The binder covers a surface of the DUF6894 domain-containing protein from the Rhizobium/Agrobacterium group where a helix lies beside strands and loops. Hydrophobic side chains line the middle of this surface, with charged ones around them.

Target sequence: MTEFYFNIVTAAGTILDDEGTDLRDLDIAQTQAVKDVRALMSDAILGGRDISGRVVEICDSSGEVLRTVPFMDTFTRES

Starting minibinder, 74 residues: SREEREREQRLRDSFRYRWYKLDFEQTEKNPNVTKQEIEDLASEIRIGLEAAEGSEMYPKIEEVYQGVLRLLAQ

In silico complex, binder last:
């Protein structure tokens, strides 16, 4: 178990995760972030908002960015 | 497992709270925000609030929702 911090980068600033979450490894943390991002975008779309320009930064306790998960990368856009 | 599901739910609802709180605060400070934009935010938060039912984060998300409703009433 390792503690990960899920910060959200938006055009208006970064929303810090002050709590952290214990997960088995970084791959699990990324899988969880993808699920959560999709749920948040679904809520936003139903409300009429597009937030797909945002990004999750998965960080360790020192604030080092271990992985990034752009909202846009969690689904496939039809062109 | 039950523990994994609880952890997943807590993370998701923590995202919802921090997210909605920031969006509410930015909306509150924006003199050019439209009523439609506030209505859209309220709709989004209501959906997230329903999804967070039973969560320890529910009261915090509800407080943000009520704040947005107060903006609409102005």
């Amino acid at each position: 178990m390792t503690e990960f911090y899920f910060n959200i980068v938006t055009a208006a600033g970064t929303i810090l995760d002050d709590e952290g979450t214990d997960l088995r490894d970084l791959d699990i943390a990324q899988t969880q972030a993808v699920k959560d991002v999709r749920a948040l975008m679904s809520d936003a779309i139903l409300g009429g908002r597009d937030i797909s320009g945002r990004v999750v930064e998965i960080c360790d306790s020192s604030g080092e960015v271990l992985r990034t998960v752009p909202f846009m990368d969690t689904f496939t856009r039809e062109s | 497992s039950r523990e994994e599901r609880e952890r997943e739910q807590r993370l998701r609802d923590s995202f919802r709270y921090r997210w909605y709180k920031l969006d509410f605060e930015q909306t509150e400070k924006n003199p050019n925000v439209t009523k439609q934009e506030i209505e859209d935010l309220a709709s989004e938060i209501r959906i997230g609030l329903e999804a967070a039912e039973g969560s320890e984060m529910y009261p915090k998300i509800e407080e943000v929702y009520q704040g947005v409703l107060r903006l609409l009433a102005q």

All structures and effects on binding described here come from computation, not experiment. Each candidate mutates the binder and is compared with the parent sequence, the best design up to that point.

## Candidate 1: R18I

Q: Binder Arg18, in helix 1, lies against target Ile15 and forms a salt bridge with target Asp17. What does R18I do?

A: Predicted binding is about the same, and the parent sequence stays. Ile18 keeps the contact with target Ile15, which suggests that the salt bridge adds little in this setting.

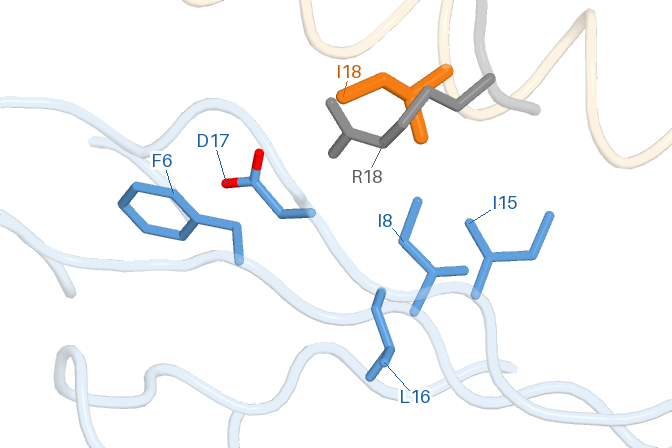
R18I, with the old side chain in gray, the new one in orange, and target residues including Ile15 and Asp17 in blue. Only one of the repeated predictions is pictured each time, with dashes for its possible hydrogen bonds; the text goes by what most predictions agree on, which may be fewer bonds.

## Candidate 2: R16H/E44D

Q: Binder Arg16 pairs with target Asp43, while Glu44, in binder helix 2, touches target Asp43 and Ala44 and pairs with Arg49. How does R16H/E44D fare?

A: It comes out behind in the prediction. No reliable bound arrangement emerges. Shorter side chains may compromise both salt bridges, but their effects cannot be separated.

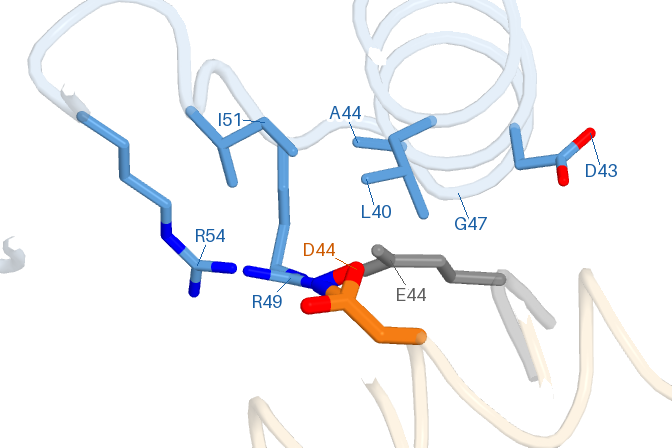
E44D near target Asp43, Ala44 and Arg49.

## Candidate 3: R12A/D23N

Q: In binder helix 1, Arg12 forms a salt bridge with target Asp36, and Asp23 with target Arg49 and Arg54. What follows from R12A/D23N?

A: This candidate is predicted to bind far more weakly, and its placement is uncertain. Both mutations remove a charge, so lost salt bridges are a likely cause.

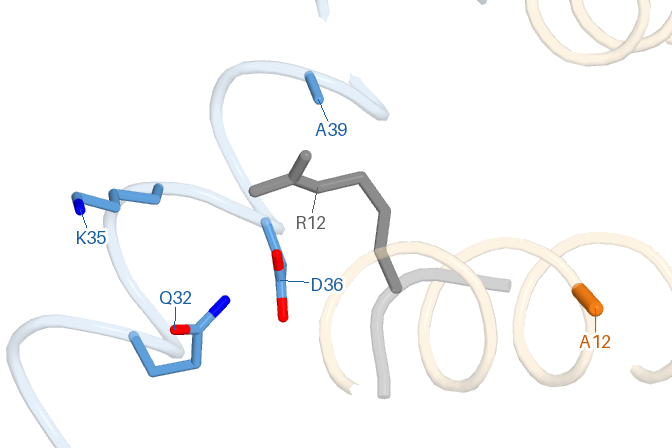
R12A laid onto the parent's pose, near target Asp36 and Ala39.

## Candidate 4: D40Q

Q: Asp40, in binder helix 2, rests against target loop residues Gly47 and Arg49. Does D40Q matter?

A: It scores about level with the parent sequence and is not kept. Gln40 hydrogen-bonds to the backbone of target Gly48, but contacts lost along binder helix 1 may offset that gain.

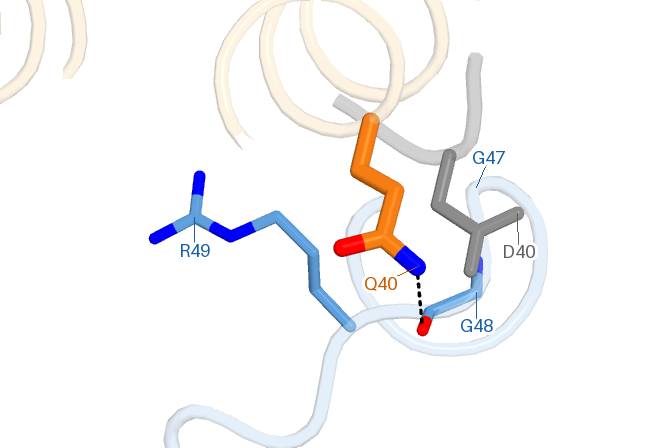
D40Q beside target Gly47, Gly48 and Arg49.

## Candidate 5: D40N/S43R

Q: Binder Asp40 meets that same loop, and Ser43, a turn along the binder helix, only grazes target Gly47. What about D40N/S43R?

A: The pair is expected to enhance affinity and joins the parent sequence. Asn40 hydrogen-bonds to the backbone of target Gly48, and Arg43 to that of target Gly47. Glycines leave their backbone accessible, which probably suits these donors, though neither mutation can take sole credit.

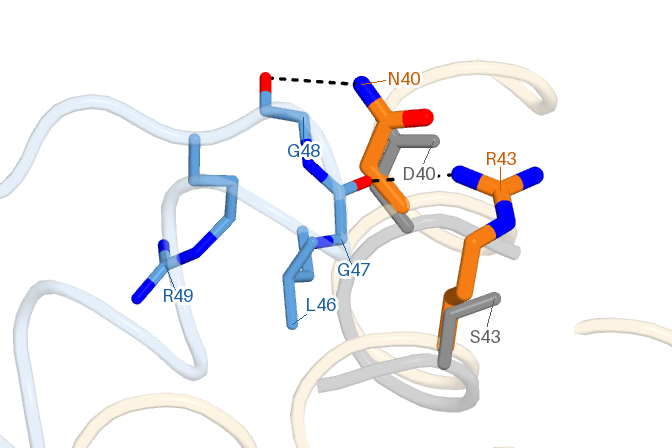
D40N/S43R beside target Leu46, Gly47, Gly48 and Arg49.

## Candidate 6: Q26D/I47M

Q: Gln26 in binder helix 1 touches target Ala12, and Ile47 in helix 2 touches target Asp43 and Leu46. How does Q26D/I47M compare?

A: It scores below the parent sequence. Met47 keeps the same partners, but Asp26 hardly reaches target Ala12, and binder Leu22 loses target Thr10. Looser packing at this edge may be responsible.

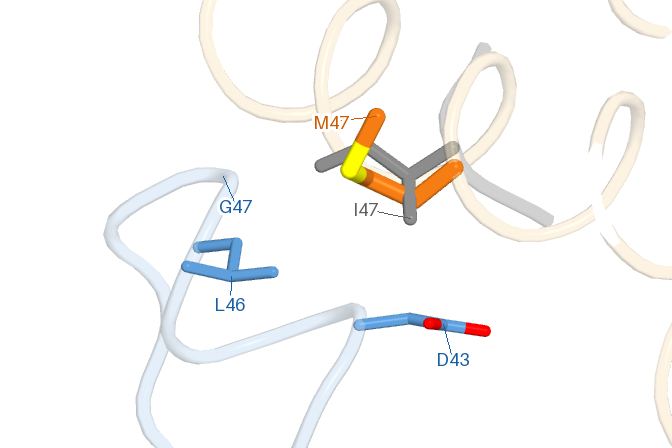
I47M near target Asp43, Leu46 and Gly47.

## Candidate 7: R43H/E44D

Q: Binder Arg43 hydrogen-bonds to target Gly47, and binder Glu44 pairs with target Arg49. What is the effect of R43H/E44D?

A: The mutations are predicted to weaken binding. Asp44 keeps the salt bridge, but His43 lacks the hydrogen bond, and the binder shifts, losing packing against target Gln32 and Asp36. Either shorter side chain could contribute.

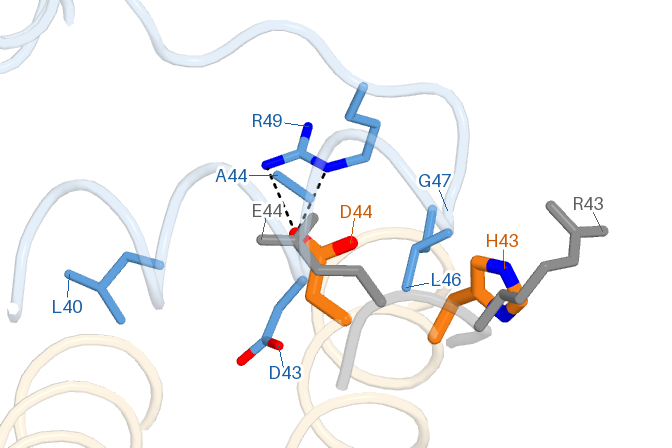
R43H/E44D near target Ala44, Gly47 and Arg49.

## Candidate 8: R43K

Q: Binder Arg43 reaches the backbone of target Gly47. What happens with R43K, which keeps the charge?

A: Affinity is expected to fall. Lys43 still touches target Gly47 but makes no hydrogen bond, so arginine's guanidinium group seems to matter more than charge alone.

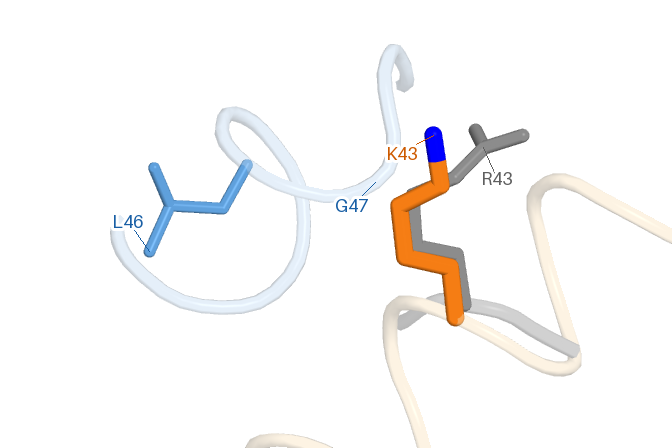
R43K beside target Leu46 and Gly47.

## Candidate 9: F15M/E44I

Q: Phe15, in binder helix 1, sits among target Phe6, Ile8, Asp36 and Leu40, while binder Glu44 pairs with target Arg49. Where does F15M/E44I land?

A: It comes out ahead in the prediction and becomes the parent sequence. Met15 contacts target Phe6, Asp36 and Leu40. Ile44 gives up the salt bridge and lies against target Asp43, Ala44, Gly47 and Arg49. Binder Arg18 also gains hydrogen bonds to the backbone of target Ile15 and Leu16. Flexible methionine may let helix 1 settle better, but neither mutation is tested alone here.

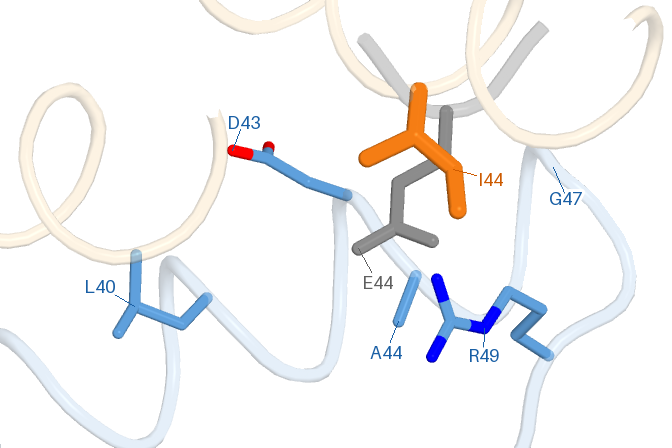
E44I near target Asp43, Ala44, Gly47 and Arg49.

## Candidate 10: N40Y/G48N

Q: In binder helix 2, Asn40 now only brushes target Gly47, and Gly48 scarcely meets target Asp43. What does N40Y/G48N bring?

A: It scores far below the parent sequence, with no dependable model of the complex. One or both larger side chains may lack room.

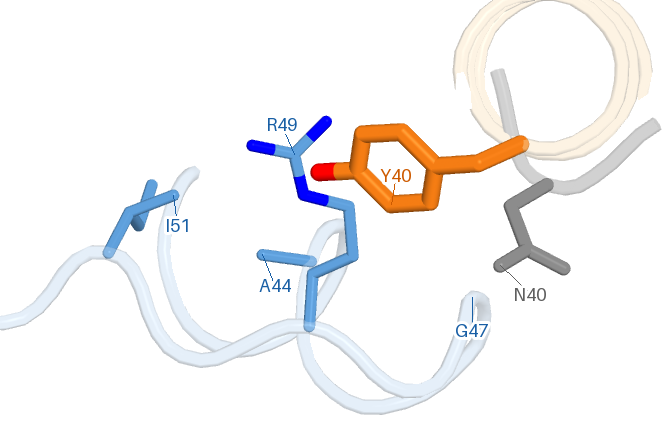
N40Y near target Gly47, Arg49 and Ile51.

## Candidate 11: W19F

Q: Trp19, in binder helix 1, nestles among target Leu40, Ala44, Ile51 and Arg54. How does W19F do?

A: The candidate is predicted to bind more weakly. Phe19 touches target Ile8, Leu40, Ile51, Arg54 and Phe71, while binder Arg18 loses its hold on target Leu16. These contacts offer no clear explanation.

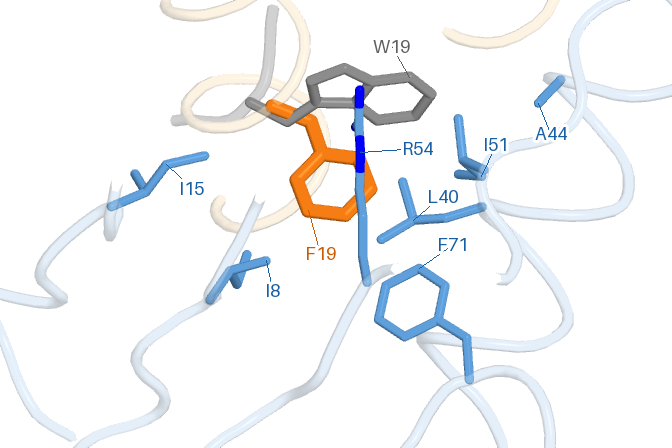
W19F among target Ile8, Leu40, Ile51, Arg54 and Phe71.

## Candidate 12: Y20K/Q26I

Q: In binder helix 1, Tyr20 hydrogen-bonds to target Asp43, and Gln26 now just skims target Ala12. What comes of Y20K/Q26I?

A: It is expected to reduce affinity sharply. The binder cannot be placed reliably, so the loss of tyrosine's hydrogen bond is only a possible reason.

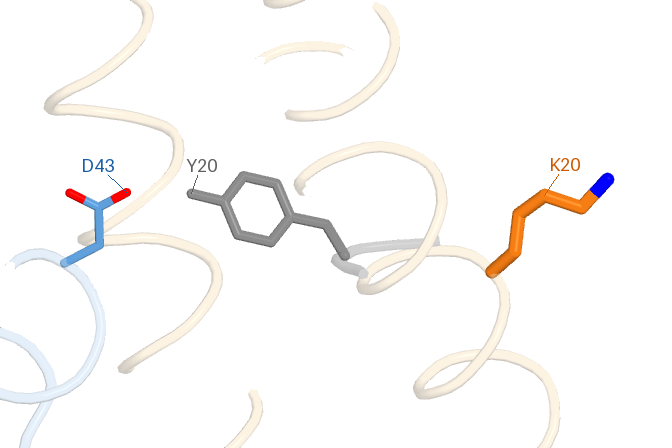
Y20K laid onto the parent's pose, beside target Asp43.

## Candidate 13: R43S/I44E

Q: Binder Arg43 leans on target Gly47, and binder Ile44 on target Asp43, Ala44, Gly47 and Arg49. What if R43S/I44E restores the starting residues?

A: The pair comes out far behind in the prediction. Glu44 regains its salt bridge with target Arg49, but Ser43 hardly reaches target Gly47. Given the R43K result, losing arginine is the likelier cause.

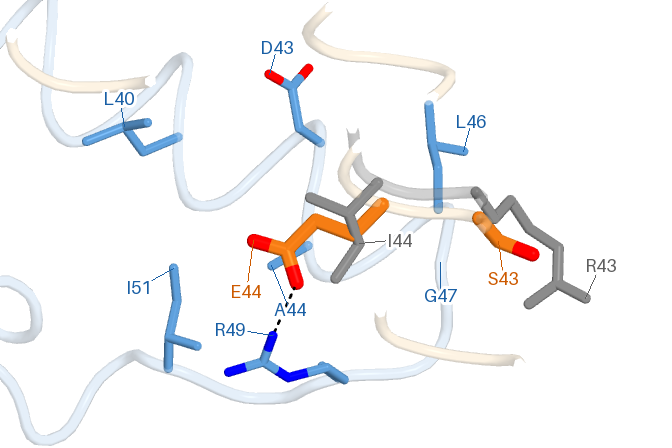
R43S/I44E near target Asp43, Ala44, Gly47 and Arg49.

## Candidate 14: R12E/R18K

Q: Binder Arg12 pairs with target Asp36, and binder Arg18 hydrogen-bonds to the backbone of target Phe6, Ile15 and Leu16. How does R12E/R18K fare?

A: It is predicted to weaken binding greatly. Glu12 puts a negative charge beside target Asp36, and Lys18 makes none of those hydrogen bonds. Repulsion and lost bonding may both contribute.

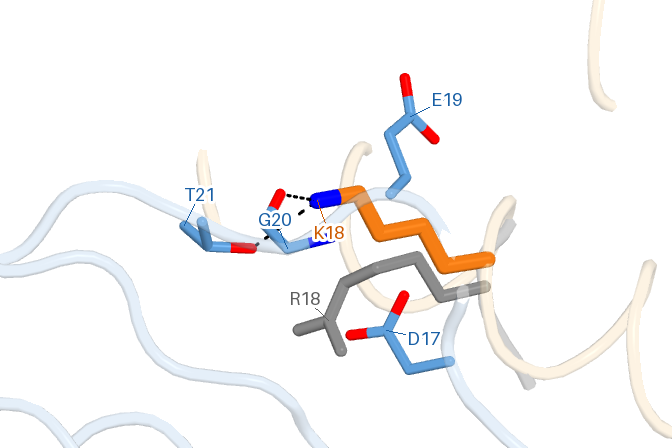
R18K near target Asp17 and Glu19, with the parent binder laid onto the new pose.

## Candidate 15: W19M

Q: Binder Trp19 still contacts target Leu40, Ala44, Ile51 and Arg54. What does W19M do?

A: This candidate is predicted to bind much more tightly and becomes the parent sequence. Met19 retains target Leu40, Ile51 and Arg54, while binder Arg18, Leu22 and Gln26 gain packing against target Ile15, Thr10 and Ala12, respectively. Since phenylalanine scores below tryptophan, smaller size alone is an unlikely reason. A flexible chain may fit here better than either ring.

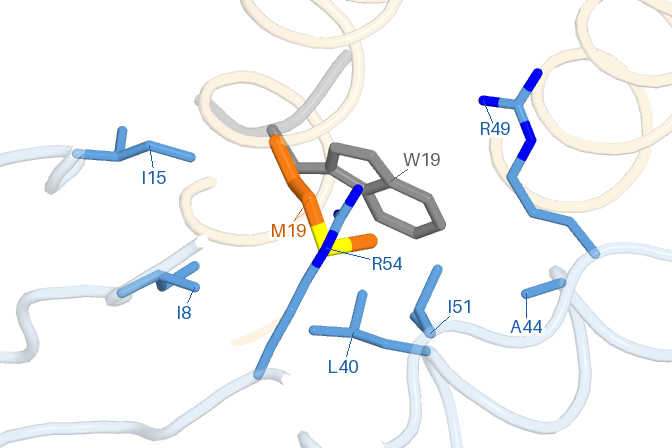
W19M among target Leu40, Ala44, Ile51 and Arg54.

## Candidate 16: I44E

Q: Binder Ile44 lies against target Asp43, Ala44, Gly47 and Arg49. What does I44E do on its own?

A: It scores above the parent sequence and is kept. Glu44 restores the salt bridge with target Arg49, and binder Asn40 again hydrogen-bonds to target Gly48. These gains probably outweigh the lost hydrogen bond between binder Tyr20 and target Asp43. The result also points to F15M as the helpful mutation in candidate 9 and R43S as the harmful one in candidate 13, although both of those carry Trp19.

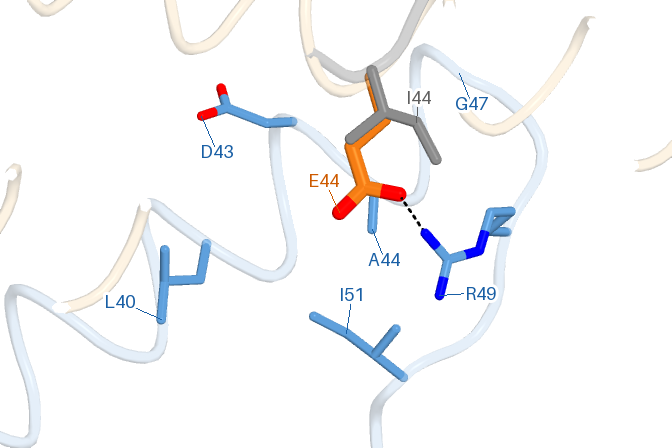
I44E near target Asp43, Ala44 and Arg49.

## What the predictions favor

The best design overall is candidate 16, which carries F15M/W19M/D40N/S43R relative to the start. It is predicted to bind far more tightly than the start, with a confidently modelled interface.

Final sequence: SREEREREQRLRDSMRYRMYKLDFEQTEKNPNVTKQEIENLAREIRIGLEAAEGSEMYPKIEEVYQGVLRLLAQ

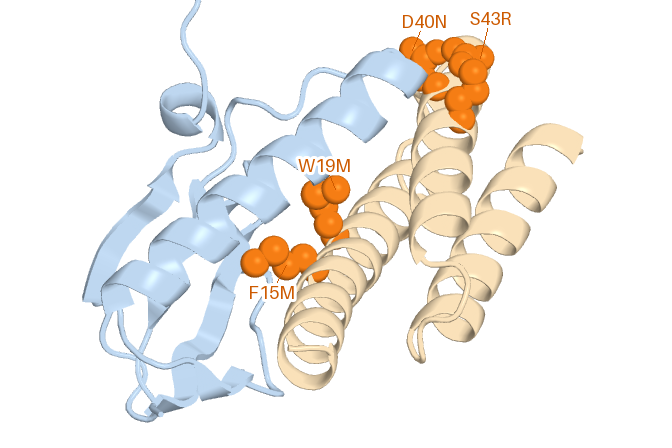
The final complex, with the target in pale blue, the binder in pale orange and the F15M/W19M/D40N/S43R side chains as orange spheres.

At the hydrophobic center, the predictions favor flexible, nonpolar side chains at binder positions 15 and 19, facing target Phe6, Ile8, Leu40 and Ile51. The case for methionine is clearest at 19.

Around that center, they favor complementary charges: binder Arg12 against target Asp36, Arg16 against target Asp43, Asp23 against target Arg49 and Arg54, and Glu44 against target Arg49. Of these, only Glu44 is tested alone. They also favor donors to the target backbone, especially binder Arg43 at target Gly47 and, less certainly, binder Asn40 at target Gly48. Binder Arg18 bonds to the target backbone too, though isoleucine does about as well there in the starting design.

The predictions argue against aromatic rings at binder position 19 and against replacing Arg43, even with lysine. On the weaker evidence of paired mutations, they also discourage removing or reversing the surrounding charges, shortening Glu44, replacing Tyr20 or Gln26, and adding bulk at binder positions 40 and 48.